The target was the PTS EIIA type-2 domain-containing protein from Trichococcus flocculiformis.

Target sequence: MDTEVPVIKIDRLVSPDDLAQKIYAVEKDQYNIKYLTNENISYHLVNLKGQMGYFDYVEEIMSYLSRRYRLSEDILDRFVEKEERHTMIYENKVAFPHLTDPNINKLVFVLGNITMANRNDAFSLMLFLVTPEQISEQQERILMQVYDFVFKVINDTSLIDDLKKVDDVQGLIEMLEKRGTK

Starting nanobody, numbered sequentially along the chain: QVQLVESGGGLVQAGGSLRLSCAASRRVDDFFNVAWFRQAPGKEREFVAKIMWDLGVTTYGDSVKGRFTISRDNAEYLVYLQMDSLKPEDTAVYYCAAVRNIRFGRLVEDFDYWGQGTQVTVSS

A model of the two together, with the target as the first chain:
Amino acid sequence: MDTEVPVIKIDRLVSPDDLAQKIYAVEKDQYNIKYLTNENISYHLVNLKGQMGYFDYVEEIMSYLSRRYRLSEDILDRFVEKEERHTMIYENKVAFPHLTDPNINKLVFVLGNITMANRNDAFSLMLFLVTPEQISEQQERILMQVYDFVFKVINDTSLIDDLKKVDDVQGLIEMLEKRGTK
Amino acid sequence: QVQLVESGGGLVQAGGSLRLSCAASRRVDDFFNVAWFRQAPGKEREFVAKIMWDLGVTTYGDSVKGRFTISRDNAEYLVYLQMDSLKPEDTAVYYCAAVRNIRFGRLVEDFDYWGQGTQVTVSS
Repeated sequence: MDTEVPVIKIDRLVSPDDLAQKIYAVEKDQYNIKYLTNENISYHLVNLKGQMGYFDYVEEIMSYLSRRYRLSEDILDRFVEKEERHTMIYENKVAFPHLTDPNINKLVFVLGNITMANRNDAFSLMLFLVTPEQISEQQERILMQVYDFVFKVINDTSLIDDLKKVDDVQGLIEMLEKRGTK
Repeated sequence: QVQLVESGGGLVQAGGSLRLSCAASRRVDDFFNVAWFRQAPGKEREFVAKIMWDLGVTTYGDSVKGRFTISRDNAEYLVYLQMDSLKPEDTAVYYCAAVRNIRFGRLVEDFDYWGQGTQVTVSS
């Protein structure tokens, strides 16, 4: 995973456990994506350029993730089916597409920053989550922290604005993990 | 108010299988977590398995990993516990439990709604 990237240390990361402090890689690609991973979770920060529809943004994130994970071939169809039952776009214009995949073994959490969003768009921030179908107790604690964080963001426009300013994964992780400092 | 009713308990020989069902009196929403707990005589209530309704993600207690499977029927709002390779140590009253807040963990106090329990007896 290590290519022409600066190493971003997470020496202040307050994770659900000590194992989340291990940093494997920081990577740039054509979307200026930063990411950090350990055995339980991968965090990604993705700038979503252009004016696209909701499903197009999700498909772009899934395409990005398919270069790193062997996502099931039907994952997009499963997302569409879930979205049609209950939309995953929330009142403060946060999209939180989230589902399982049988082919991954760690949580994958993506902050999608929509840099060209129109104020009339249905959302301006995307928090994307894919999980294994079965998770460990450690992964469950992280998942609960992710959900707690996401729903705080959905209910607080100042957190939405703060997330849109995050420029690295360390900042995302610190906002997620602030249970011990707040 | 949600009421939970377990069914499917009974007597089975070691190595056998049973499937428990948990039915809710009301429809659950996407943020409802459902778990199975069990209590053997003289022991504390023990976490067995949990499914997060929204995601369908499952977790298991160490003593049942690989032998028990929790699943759901989205259309019928039912939760199942498939118990395979049963051992005498699995003998207990099995309780279905639920909570609407996804922030709760695996402890008895994390769940707001409880069924009355169904007896599972595994003979040697």

Every structure and change in binding described here was computed by a model, not observed in an experiment.

The first design combined M52Y in CDR2 with G105A in CDR3, and predicted binding was stronger. The binder's M52 had rested against target L143, whereas tyrosine lay against target E140 and M144 and hydrogen-bonded to E140. Neither residue at 105 made steady contact, but the neighbouring F104 gained packing on target E137 and R141, and binder T59 gained a hydrogen bond to the target's I135 backbone. The pair, whose separate effects were unresolved, became the incumbent.

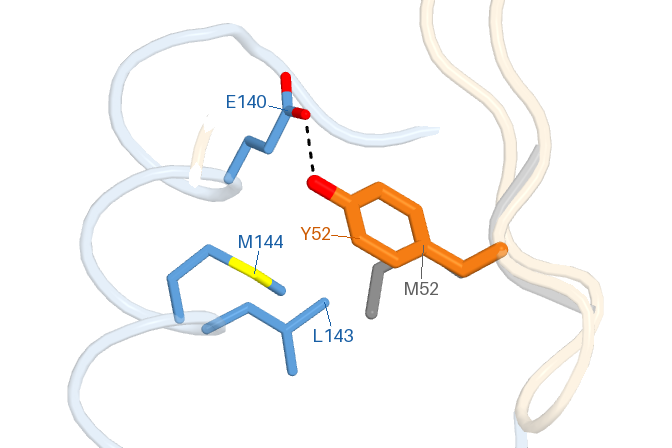
M52Y is shown with target E140, L143 and M144, with the old side chain gray, the new one orange and target residues blue. Dashes in these pictures mark polar contacts in a single prediction; the description keeps to bonds found in a majority of the models.

Next came D54R in CDR2 with I102L in CDR3. The modelled interface deteriorated sharply, and the nanobody could no longer be placed with confidence. Binder D54 had formed a salt bridge with target K82 and hydrogen bonds with H98 and Y147, while binder I102 had touched target M144 and Y147. A positive charge facing K82 was a plausible culprit, though the leucine could have contributed. Both mutations were dropped.

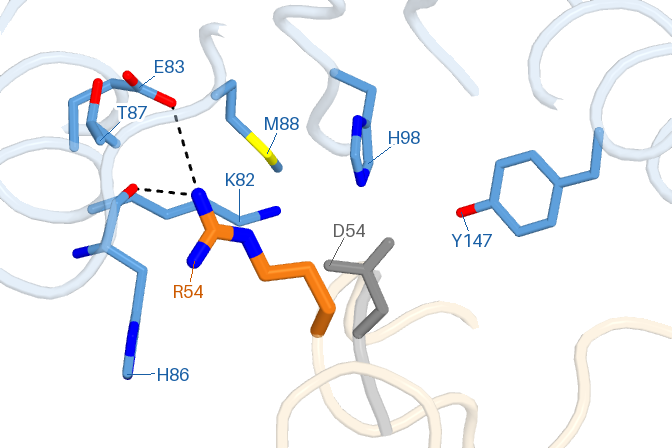
D54R is shown among target residues including K82, H98 and Y147.

With F31L in CDR1 and T59N in CDR2, predicted binding was weaker than the incumbent's. Leucine lost the contact that F31 had made with target F151. Asparagine only grazed the target from I135 to E140, without threonine's hydrogen bond to the I135 backbone, and binder R106 lost its salt bridge to target E140. Any of these losses might have mattered, and neither mutation was kept.

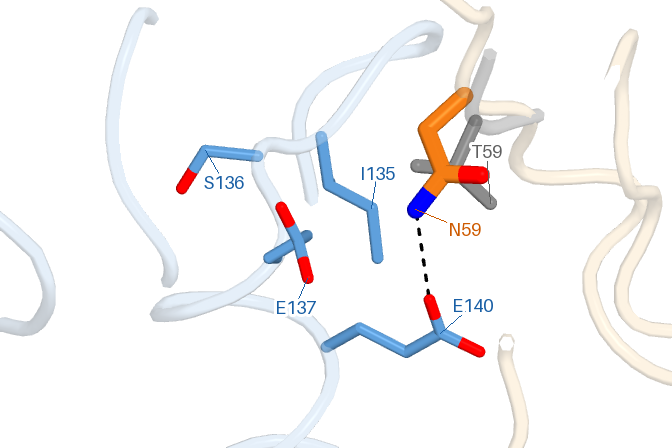
T59N is shown beside target I135, S136, E137 and E140.

Pairing L55F in CDR2 with I102L was predicted to be neutral. Phenylalanine kept leucine's contacts with target H98, L99, L143 and Y147 and also reached L129 and T131, while binder L102 drew away from target M144 and Y147. A gain may have offset a loss, or both mutations may have mattered little. The incumbent stayed, but the tolerance of I102L here pointed toward D54R as the cause of the earlier collapse.

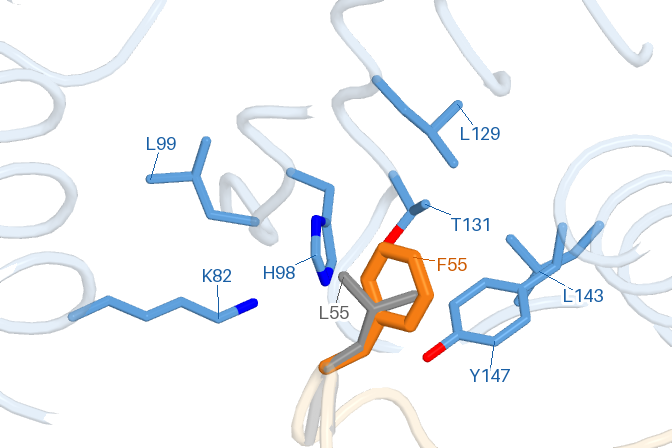
L55F is shown among target residues including H98, L99, L129, T131, L143 and Y147.

F104L, alone in CDR3, was predicted to be strongly deleterious. The binder's phenylalanine had spread across target E137, E140 and R141, but leucine touched only E140. These charged helix residues have aliphatic stems that a broad, flat ring can cover, which probably explained why a smaller hydrophobic side chain fell short. F104 was retained.

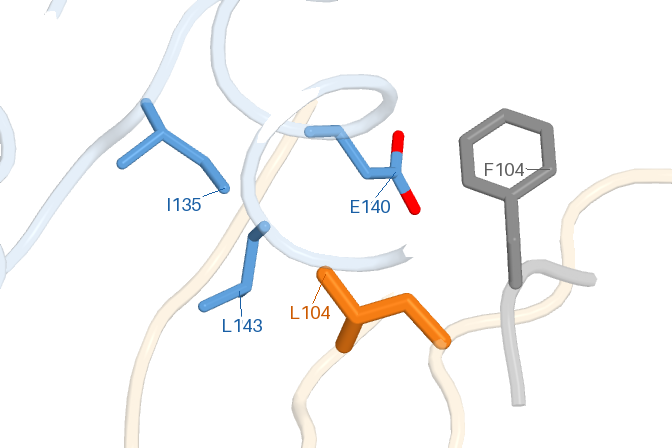
F104L is shown with target I135, E140 and L143, with the old binder laid onto the new pose.

The modelled interface deteriorated when V57N in CDR2 was combined with R103K in CDR3. Valine had sat against target E133 and I135. Asparagine kept E133, reached T100 and hydrogen-bonded to T131, but left I135. Arginine and lysine at 103 both merely brushed target M144. Trading a hydrophobic contact for a polar one may have been costly, although the lysine could not be excluded, and the design was set aside.

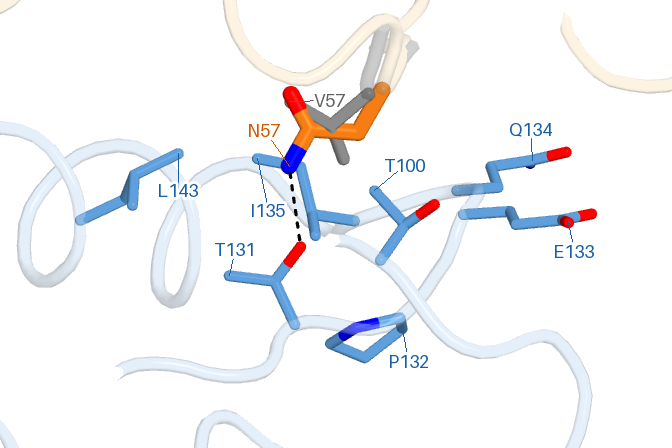
V57N is shown among target residues including T100, T131, E133 and I135.

R103M was then tested by itself, and predicted binding was much weaker. The arginine's own faint contact with target M144 did little to explain this. Losses appeared elsewhere, between binder Y52 and target M144, binder T59 and the target's I135 backbone, and binder R106 and target E137. Arginine may have supported the loop's shape or supplied useful charge near an acidic helix, and it stayed.

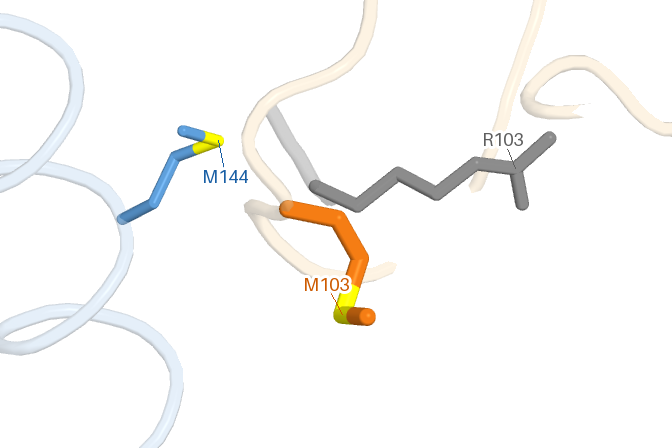
R103M is shown near target M144.

A design carrying F31T in CDR1 and R106H in CDR3 was predicted to be deleterious. Threonine, like leucine before it, made no lasting contact with target F151. The binder's R106 had lain along target E137 and formed a salt bridge with E140, whereas histidine hardly reached E140. Being shorter and mostly uncharged, histidine seemed a poor partner for these glutamates, though the two mutations shared the result. Both were discarded.

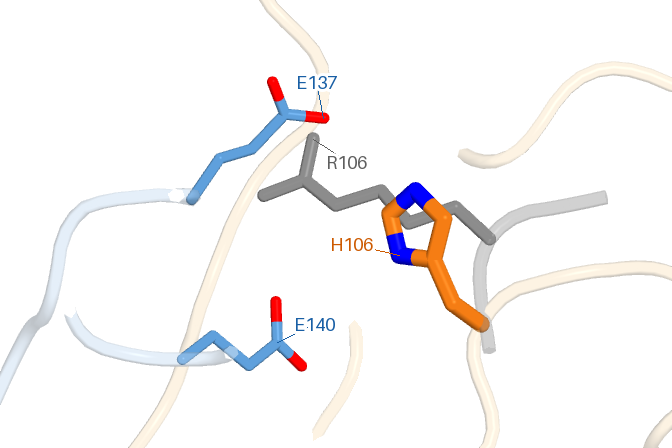
R106H is shown with target E137 and E140.

Y52S made the modelled interface deteriorate severely, leaving no reliable binding position. The incumbent's tyrosine had covered target E140 and M144 and hydrogen-bonded to E140. Serine also has a hydroxyl, but it was presumably too short to place it there or to fill the space left by the ring. Tyrosine remained.

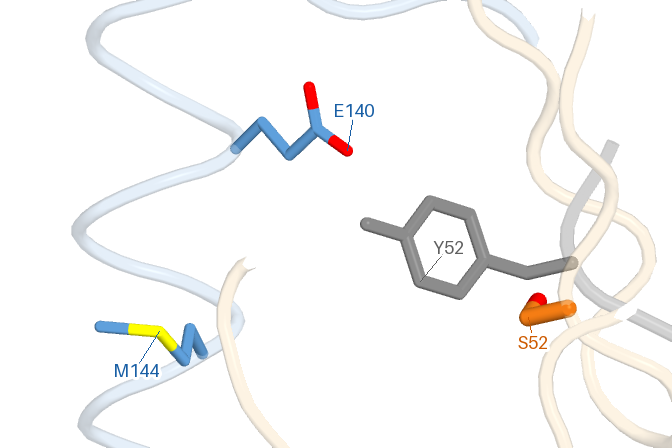
Y52S is shown with target E140 and M144.

The CDR1 mutation V28I was predicted to be beneficial. Neither valine nor isoleucine touched the target consistently, so the contacts offered no explanation. The extra carbon might have helped settle the loop within the nanobody. This design became the incumbent.

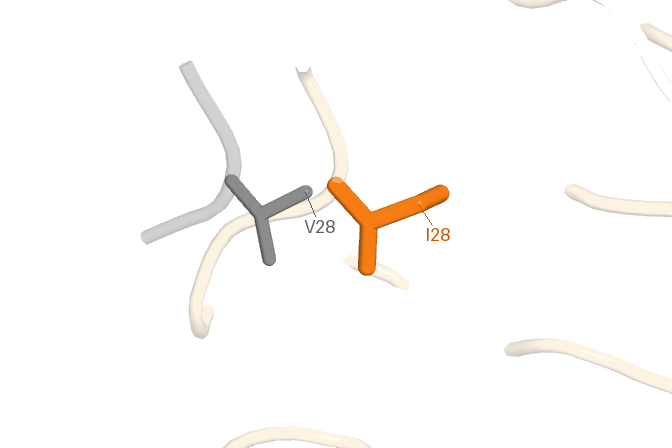
V28I is shown with no target residue close enough to be drawn.

On that background, Y52W gave far weaker predicted binding. Tryptophan kept the hydrogen bond to target E140 and the packing on E140 and M144, and added L143 and Y147. However, binder T58 and T59 lost hydrogen bonds to the target backbone at E133 and I135, respectively, and binder I102 left target Y147. The larger ring seemed to win local contacts by disturbing the fit around it, and it was not kept.

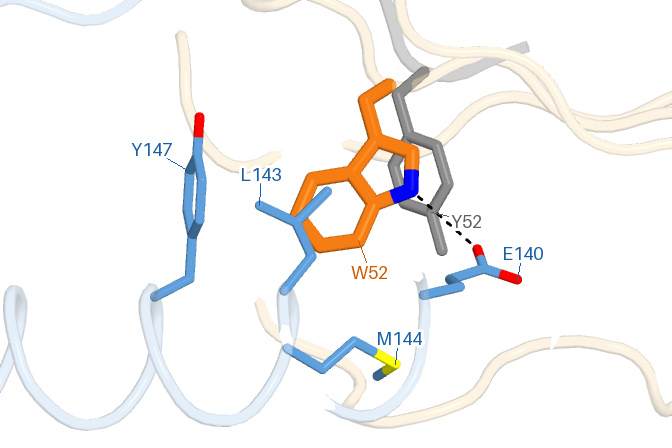
Y52W is shown with target E140, L143, M144 and Y147.

At the same position, Y52D was predicted to be highly deleterious. Aspartate made no steady contact, and the nanobody shifted on the target. Binder T59 lost its hydrogen bond to target I135, while binder I102 and F104 came off target Y147 and E137, respectively. Removing the ring and putting a negative charge near target E140 probably both hurt. The incumbent was unchanged.

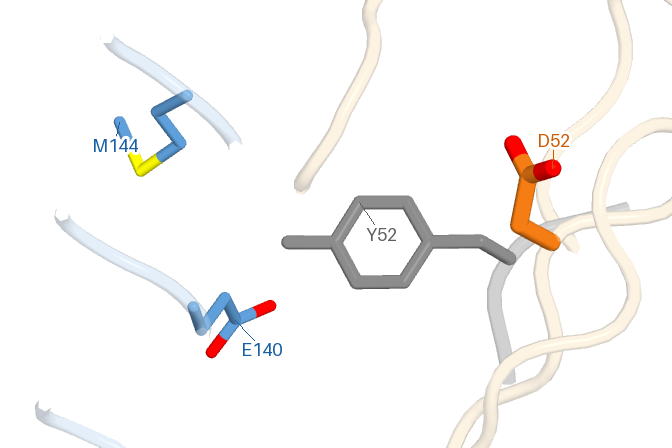
Y52D is shown with target E140 and M144.

A105G restored the starting residue in CDR3, and the modelled interface deteriorated. Both residues only skimmed target E140, so the difference appeared to be indirect. Binder F104 gained target L143 but lost E137, and binder Y52 and I102 lost target M144 and Y147, respectively. Alanine, being less flexible than glycine, may have held the loop in a useful shape. It stayed, now with evidence of its own contribution.

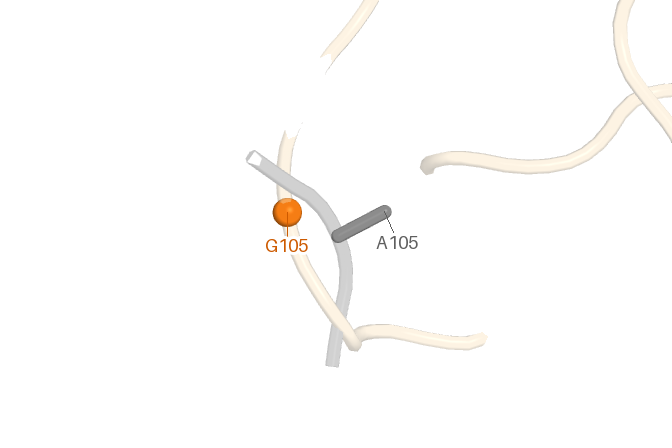
A105G is shown with no target residue close enough to be drawn.

Predicted binding was stronger with Y52F. Removing the hydroxyl gave up the hydrogen bond to target E140, and the ring lay against target M144 and Y147, with binder D54 also gaining packing on Y147. That hydrogen bond was therefore dispensable. Taken with methionine, serine, aspartate and tryptophan, the result suggested that this partly hydrophobic site suited a single aromatic ring. F52 entered the incumbent.

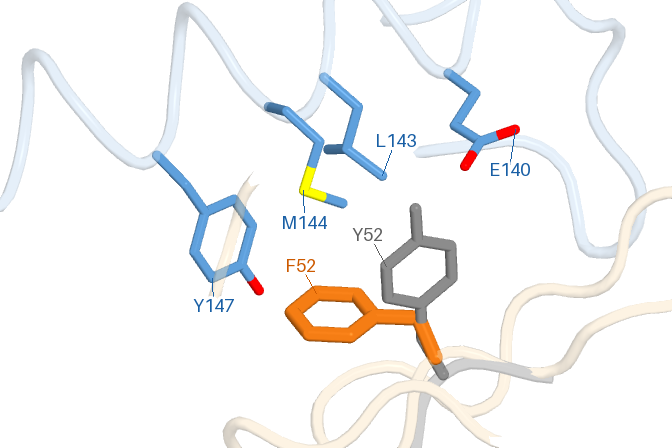
Y52F is shown with target E140, L143, M144 and Y147.

When N33A in CDR1 was joined by D54E in CDR2, the modelled interface improved. Glutamate kept aspartate's salt bridge to target K82 and its contacts with H98, but gave up the backbone hydrogen bond to K82 and the contacts with Y147. Position 33 made no steady contact before or after, yet the adjacent F32 settled onto target M144 and Y147. Binder F31 left target F151, and binder F52 exchanged target Y147 for E140. The repacking may have driven the gain, but neither mutation could be credited alone. Both were carried forward.

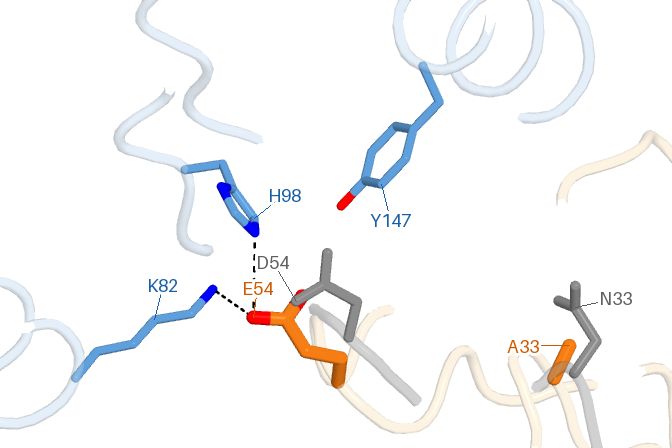
D54E and N33A are shown with target K82, H98 and Y147.

V57D in CDR2 with R106K in CDR3 was predicted to be strongly deleterious. Aspartate still touched target I135 and replaced valine's packing on T131 with a hydrogen bond, while binder T59 lost its bond to the I135 backbone. Lysine formed a salt bridge with target E137 but, unlike arginine, not with E140. A charge beside the hydrophobic I135 and the lost salt bridge were both plausible costs, and the incumbent stood.

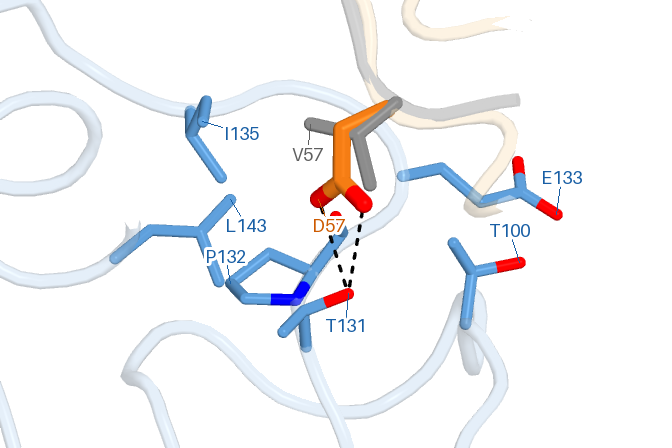
V57D is shown among target residues including T100, T131, E133 and I135.

The best design overall thus carried V28I, N33A, M52F, D54E and G105A. Its predicted binding was much stronger than that of the starting nanobody, and its interface was modelled with confidence.

Final sequence: QVQLVESGGGLVQAGGSLRLSCAASRRIDDFFAVAWFRQAPGKEREFVAKIFWELGVTTYGDSVKGRFTISRDNAEYLVYLQMDSLKPEDTAVYYCAAVRNIRFARLVEDFDYWGQGTQVTVSS

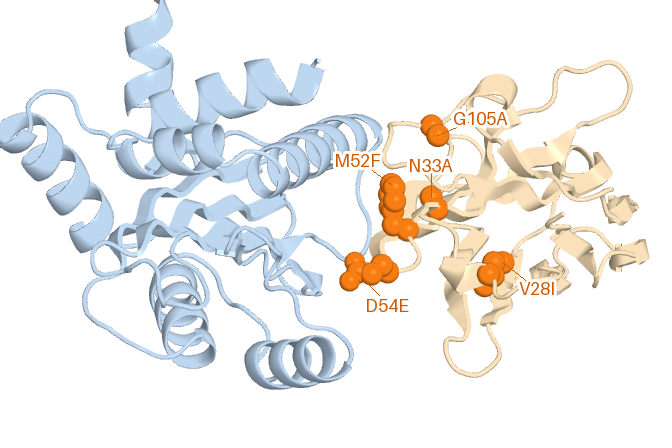
The whole final complex is shown with the target pale blue, the binder pale orange and side chains that differ from the start as orange spheres.

For this target, the predictions favored hydrophobic cover over the helix bearing L143, M144, Y147 and F151, supplied by binder F32, F52, L55 and I102. Phenylalanine did best at binder position 52, and outperformed leucine at 104, across target E137, E140 and R141. Around that core, they favored complementary charge, with an acidic residue at binder 54 facing target K82 and H98, and binder K50 and R106 facing target E140, with R106 also reaching E137. Along the target's E133 to I135 loop, the best model used valine at binder 57, hydrogen bonds from T58 and T59 to the target backbone, and Y60 against target Q134. Binder I28, R103 and A105 were also preferred, despite little direct contact.

The predictions argued against small, acidic or oversized side chains at binder position 52, methionine at 103 and glycine at 105. Less certainly, because these mutations came in pairs, they disfavored a positive charge at 54, polar residues at 57 and replacement of R106. Above all, extra contacts were not predicted to pay when they came at the expense of the hydrogen bonds to the target's backbone.